# Tuning a nanobody against cytochrome c oxidase assembly factor 6

The starting design is a 118-residue nanobody that sits against a mostly helical surface of the cytochrome c oxidase assembly factor 6 homolog from Mercenaria mercenaria. All structures and binding outcomes here are computed, not measured.

Target sequence: MQKSEEAQVSTMSAPPNKQERQKCYVARDAHFKCLEEHNDDIYKCTATLAEFEKNCPKMWVKHFERTRERLLLDKLRQQGRAASNS

Starting nanobody: QVQLVESGGGLVQPGGSLRLSCVDSRSEVSYNYANWYRQAPGKERELVAALIGPGRTYYADSVKGRFTISRDNAKNTVYLQMRDLKPEDTAVYYCNLYPYRSDRSSPWGQGTQVTVSS

Backbone model:
């Protein structure tokens, strides 16, 4: 029987308390700032990625990454609409 | 700062293929952001494909499975490989870079015309 990393991640987390959430948000923001400063070159942001994954539940990391992606797509669509109006 | 030039458009029959190129002739920075838009007459400039994060891509529903965005960092070139082209793909195609640290996007280039006609 093969163990899956997804199964282990989904069974490990209790919801974070306030202090744990705060550490998670700080690490998240630092990592996303690093990505923005380096044009999403992940190899320049491995230290902030490690802190992000260390301080946040795995499912929250996935959620924050998908949320970031959705927000970026919204901005890109807005740029196309703005170009159409000029 | 950034100067992007689109090329590779042309006239093709339905079912044909084209590969568009977007070259940053002044690039001093490796980047993971690249976006392709298209604009048909009288329509909005719409996002068609994008590189939007570590190993992440976006495609509009109308082009999924037919278009592929890719990048060659050694040449500072972004590509849009278009296959199984249809008359509704007729448009001017634009690339763009989305810089987080600017109040403005990169300037739009002149684009490259793609015409798909039977």
């Amino acid at each position: 029987m093969q163990k899956s990393e997804e199964a282990q991640v989904s069974t490990m987390s209790a919801p974070p308390n306030k202090q744990e959430r705060q550490k998670c948000y700080v690490a998240r923001d630092a990592h996303f700032k690093c990505l923005e400063e380096h044009n999403d070159d992940i190899y320049k942001c491995t230290a902030t990625l490690a802190e992000f994954e260390k301080n946040c539940p795995k499912m929250w990391v996935k959620h924050f990454e998908r949320t970031r992606e959705r927000l970026l797509l919204d901005k890109l669509r807005q740029q196309g609409r703005a170009a159409s109006n000029s | 700062q950034v100067q992007l030039v689109e090329s590779g458009g042309g006239l093709v029959q339905p079912g044909g293929s084209l590969r568009l190129s977007c070259v940053d002739s002044r690039s001093e920075v490796s980047y993971n952001y690249a976006n392709w838009y298209r604009q048909a007459p009288g329509k909005e400039r719409e996002l068609v494909a994008a590189l939007i994060g570590p190993g992440r891509t976006y495609y509009a529903d109308s082009v999924k499975g037919r278009f592929t965005i890719s990048r060659d960092n050694a040449k500072n070139t972004v590509y849009l490989q278009m296959r199984d082209l249809k008359p509704e793909d007729t448009a001017v195609y634009y690339c763009n870079l989305y810089p987080y640290r600017s109040d403005r996007s990169s300037p739009w280039g002149q684009g490259t015309q793609v015409t798909v006609s039977s």

Residues are numbered sequentially along each chain, not by an antibody scheme. The binder's framework, including Tyr37, Arg45 and Leu47, lies along the target from Leu76 to Ser84. CDR2 meets target Glu69 and Leu73, CDR1 reaches the target loop at Asn39 and Asp40, and CDR3 rests against target Glu36 and Leu72.

## Y31S and Y33S

In CDR1, Tyr31 grazes target Asn39, while Tyr33 lies against target Asn39 and Asp40 and hydrogen-bonds to Asp40 and Arg68. What happens when both shrink to serine?

Prediction: Computed binding goes up, and this candidate becomes the current lead. Both serines make only light contact. Binder Tyr98 gains contact with target Leu72, while binder Asn32 loses a hydrogen bond to target Asn39. Removing the rings may relieve crowding, though neither change can be credited alone.

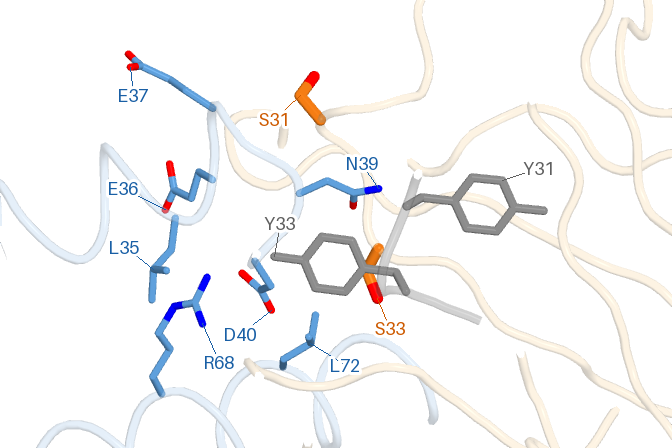
Y31S and Y33S near target Asn39, Asp40 and Arg68, with old side chains gray, new ones orange and target residues blue. Each close-up shows one of several predicted models, with close polar atoms joined by dashes; the text follows the consensus of the predictions, so the two can differ.

## N32S and Y58L

Asn32 in CDR1 now only brushes target Asn39. Tyr58 in CDR2 rests on target Leu73 and hydrogen-bonds to Arg77. How do serine and leucine compare?

Prediction: Predicted binding is far weaker, so the current lead stays. Binder Ser32 still brushes target Asn39, and Leu58 still meets target Leu73 but has no hydroxyl for the hydrogen bond. Binder Pro54 also loses target Leu35. Either change could be responsible.

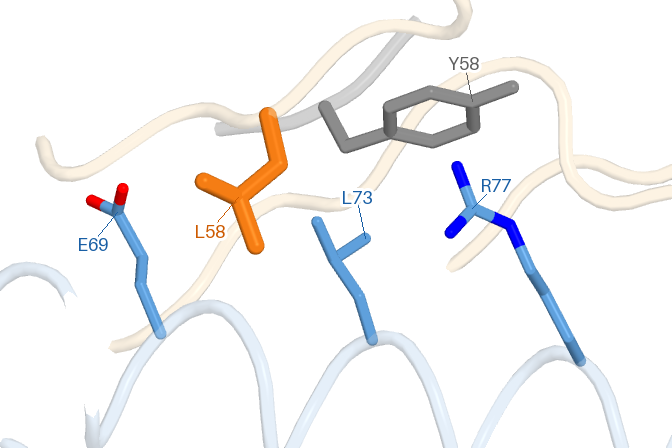
Y58L beside target Glu69, Leu73 and Arg77.

## P54L and Y98E

Pro54 in CDR2 nestles against target Leu35, Asp40 and Ile42, and Tyr98 in CDR3 covers target Leu72 and Leu76. What do leucine and glutamate do here?

Prediction: The candidate underperforms in silico and is set aside. Binder Leu54 keeps only target Ile42, and binder Glu98 merely skims target Asn39. The backbone of binder Pro99 gains a hydrogen bond to target Gln79, but the lost nonpolar contact probably outweighs it.

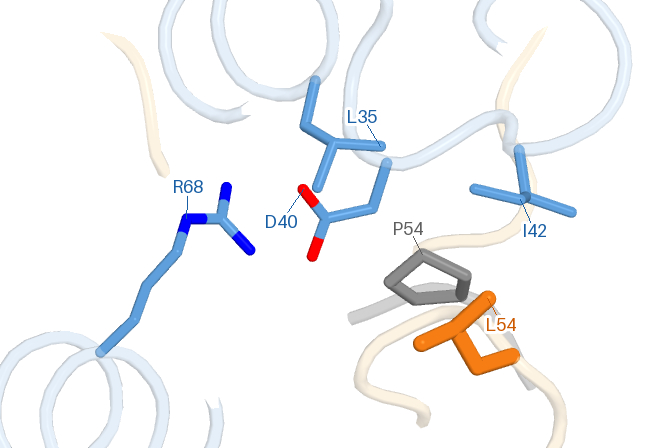
P54L among target Leu35, Asp40 and Ile42.

## I52V

Ile52 in CDR2 sits against target Glu69, Leu72 and Leu73. Does trimming it to valine matter?

Prediction: Computed binding is about the same, and isoleucine stays. Valine reaches the same target residues, suggesting that the extra carbon is dispensable.

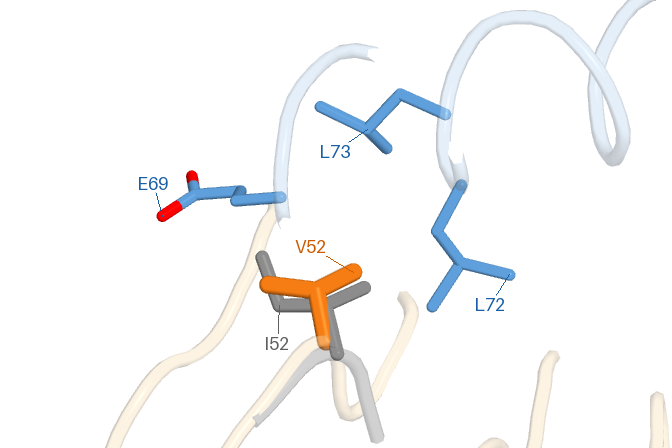
I52V facing target Glu69, Leu72 and Leu73.

## I52R and Y98W

Binder Ile52 and Tyr98 together cover target Leu72, Leu73 and Leu76. What if they become arginine and tryptophan?

Prediction: The calculation disfavors the pair, which is dropped. Binder Arg52 forms salt bridges with target Asp40 and Glu69, but leaves the leucines and approaches the like charge of target Arg68. Binder Trp98 retains only target Leu72, and binder Pro54 loses its packing. The new charge pairs may not repay the lost hydrophobic fit.

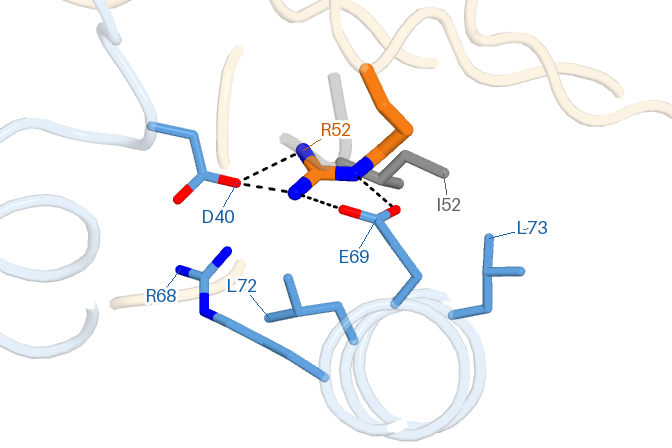
I52R with target Asp40, Arg68, Glu69 and the nearby leucines.

## P54K and Y98R

Binder Pro54 and Tyr98 meet largely nonpolar surfaces, around target Ile42 and Leu72 respectively. How do positive charges fare at both positions?

Prediction: These changes are expected to reduce affinity and are not kept. Binder Lys54 hardly reaches target Ile42, and binder Arg98 trades the leucines for a faint touch on target Asn39. Flexible, charged side chains seem poor substitutes for these rings.

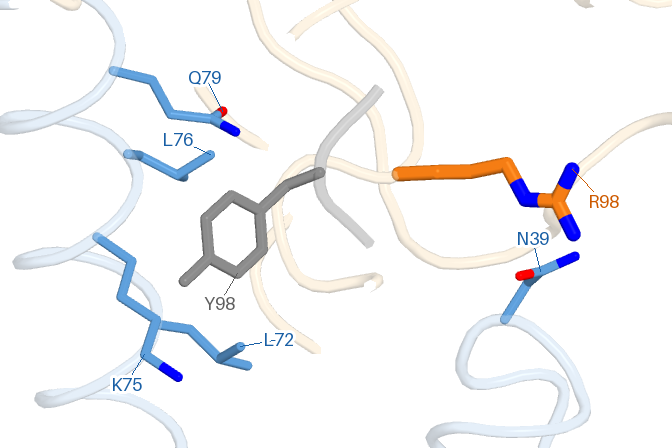
Y98R with target Asn39, Leu72 and Leu76.

## S31H and S33Y

In CDR1, Ser31 lightly touches target Glu36, Glu37 and Asn39, and Ser33 grazes target Asn39 and Leu72. What follows from histidine at the first and tyrosine at the second?

Prediction: Computed binding goes down, so the serines remain. Binder His31 skims target Asn39, and Tyr33 presses on target Asp40 and Leu72, which binder Pro54 and Tyr98 respectively lose. The tyrosine may simply displace its neighbors.

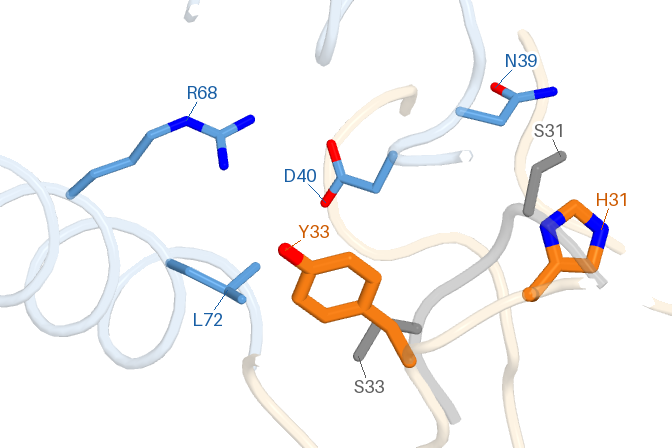
S31H and S33Y near target Asn39, Asp40 and Leu72, with the old binder laid onto the new pose.

## S106I

Ser106 in CDR3 has no steady contact with the target. Does isoleucine there make a difference?

Prediction: This candidate underperforms the current lead in silico and is discarded. Isoleucine finds no lasting partner either, and binder Pro54 loses target Asp40. The contacts offer no clear explanation.

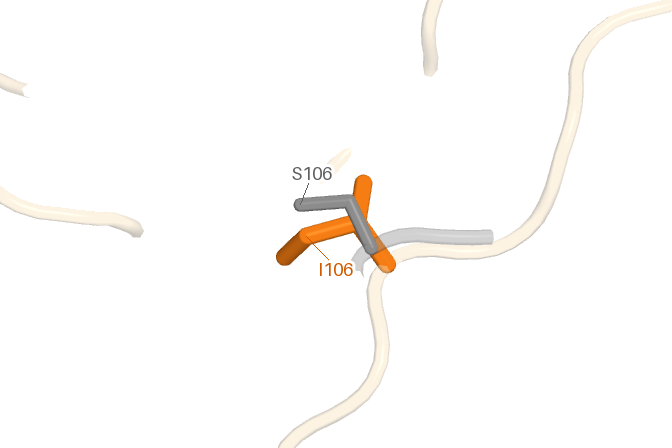
S106I, with the old binder laid onto the new pose and no target residue close enough to draw.

## P99S

Pro99 in CDR3 also lacks a steady target contact, and lies between the binder's interface residues Tyr98 and Tyr100. What does serine do here?

Prediction: Predicted binding is stronger, making this the current lead. Serine makes no steady contact itself, but in CDR1, Ser30 gains a hydrogen bond to target Asn39, and Asn32 bonds to the backbone of target Leu35 and Glu36. Binder Tyr58 loses its bond to target Arg77. Releasing proline's backbone constraint may let the nanobody settle differently.

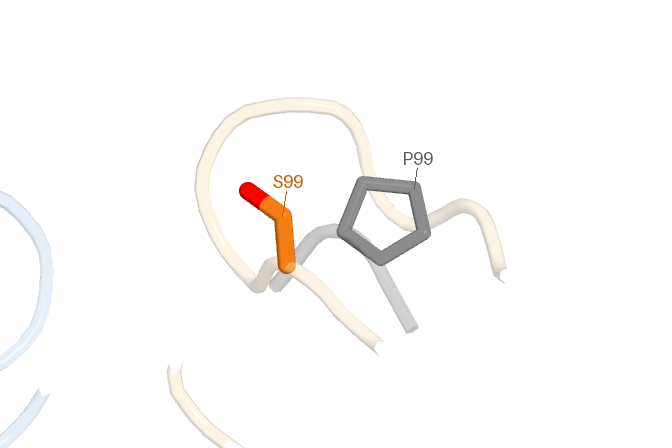
P99S, with no target residue near enough to show.

## N96Y and S105G

In CDR3, Asn96 just reaches target Gln79, and Ser105 hydrogen-bonds to it. What comes of tyrosine and glycine in their places?

Prediction: Computed binding is essentially unchanged, and the current lead stands. Binder Tyr96 lies against target Leu76 and Gln79, while glycine gives up the hydrogen bond. Gain and loss may cancel.

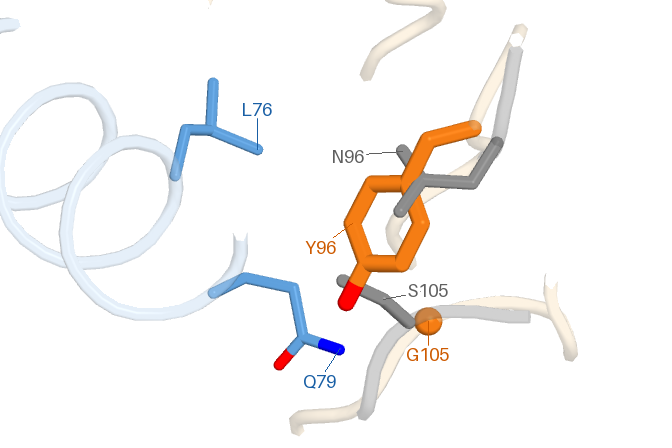
N96Y and S105G beside target Leu76 and Gln79.

## S30P and N32S

Binder Ser30 hydrogen-bonds to target Asn39, and binder Asn32 to target Asp40 and the backbone of Leu35 and Glu36. How does CDR1 respond to proline and serine?

Prediction: The pair is disfavored by the calculation and left behind. Proline has no hydroxyl to offer, and binder Ser32 bonds to target Asn39 instead of the former partners. Binder Ser31 loses its backbone bond to that same asparagine. The thinner polar network is the likely cost.

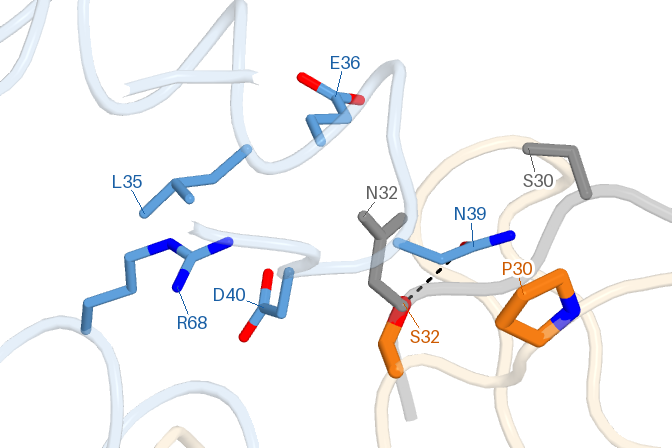
S30P and N32S near target Leu35, Glu36, Asn39 and Asp40.

## Y100L and D103T

In CDR3, Tyr100 spans target Glu36, Arg68 and Leu72, and Asp103 forms a salt bridge with target Lys75. What if they become leucine and threonine?

Prediction: Predicted binding is weaker, and neither change is kept. Binder Leu100 reaches only target Leu72, and neutral threonine loses the salt bridge. Either loss could outweigh the contact that binder Tyr98 gains with target Leu76.

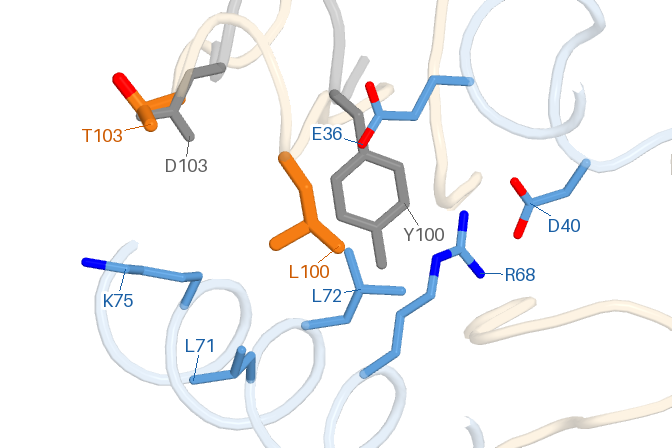
Y100L and D103T with target Glu36, Arg68, Leu72 and Lys75.

## S31I and N96P

Binder Ser31 bonds through its backbone to target Asn39, and binder Asn96 grazes target Gln79. How do isoleucine and proline compare?

Prediction: Computed binding falls, leaving the current lead in place. Isoleucine preserves the backbone bond, and proline makes no steady contact. Binder Tyr58 regains target Arg77, but binder Ser30 and Asn32 lose the hydrogen bonds that came with P99S. Either change might shift the loops.

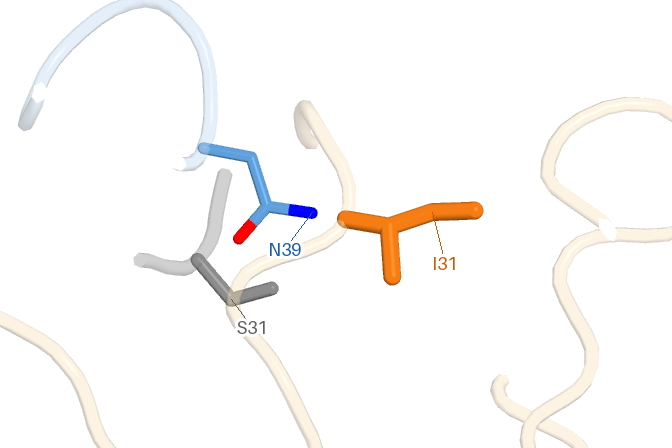
S31I beside target Asn39, with the old binder laid onto the new pose.

## I52L and S106T

Binder Ile52 touches target Glu69, Leu72 and Leu73, while binder Ser106 has no steady partner. What do two conservative changes bring?

Prediction: Together they are expected to reduce affinity, and both are dropped. Leucine loses target Leu72, and CDR1 sheds hydrogen bonds, although binder Arg56 gains a salt bridge with target Asp40. Leucine's different branching may alter the fit, but a threonine effect cannot be excluded.

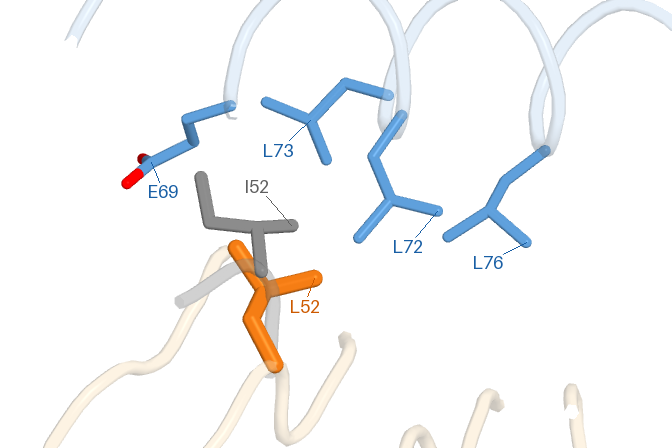
I52L facing target Glu69, Leu72 and Leu73.

## I52Y

Binder Ile52 still lies across target Glu69, Leu72 and Leu73. How does an aromatic ring fare there?

Prediction: Tyrosine underperforms in silico and is not adopted. It hydrogen-bonds to target Glu69 and keeps Leu72 but loses Leu73, while binder Pro54 parts from target Leu35 and Asp40. The ring is probably too bulky for this space.

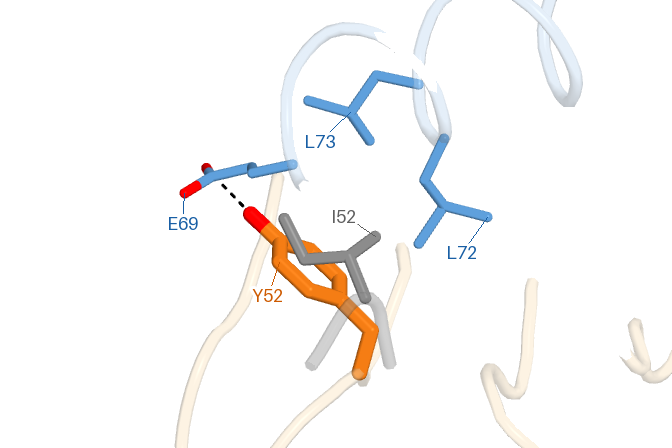
I52Y against target Glu69, Leu72 and Leu73.

## N32Y

Binder Asn32 hydrogen-bonds to target Asp40 and the backbone of Leu35 and Glu36. What happens with tyrosine in its place?

Prediction: Computed binding drops sharply, so asparagine stays. Tyrosine makes none of those bonds and only skims target Asn39, to which binder Ser30 also loses its bond. A compact amide, able to donate and accept hydrogen bonds, appears to suit this site far better.

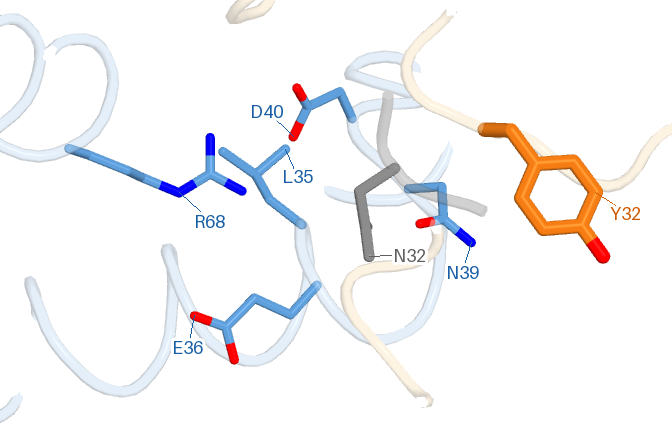
N32Y near target Leu35, Glu36, Asn39 and Asp40.

## The resulting design

The best design carries Y31S, Y33S and P99S. Its predicted binding is far stronger than that of the start, and its interface is modelled with confidence.

Final sequence: QVQLVESGGGLVQPGGSLRLSCVDSRSEVSSNSANWYRQAPGKERELVAALIGPGRTYYADSVKGRFTISRDNAKNTVYLQMRDLKPEDTAVYYCNLYSYRSDRSSPWGQGTQVTVSS

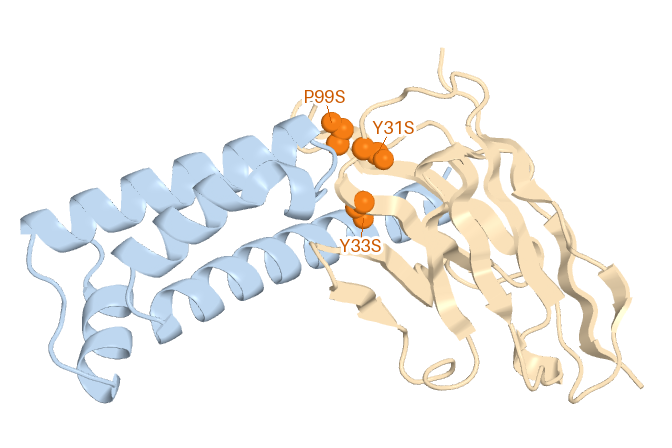
The whole final complex, with the target pale blue, the binder pale orange and side chains that differ from the start as orange spheres.

## What this target wants

Around target Leu35 to Asp40, the predictions favor small polar CDR1 residues: Asn32 above all, with serines at 30, 31 and 33. Beside target Leu72 and Leu73, they favor a compact, beta-branched isoleucine or valine at binder position 52.

Binder Pro54, Tyr58, Tyr98 and Tyr100 supply rings for packing, and Asp103 pairs with target Lys75, though the evidence for each comes from paired changes. The framework contacts along target Leu76 to Ser84 largely persist but are untested. At binder position 99, serine is favored over proline despite having no steady contact.

The calculations argue against bulk in CDR1, against charges replacing side chains that cover the target's leucines, and against new contacts made at the expense of the CDR1 hydrogen bonds.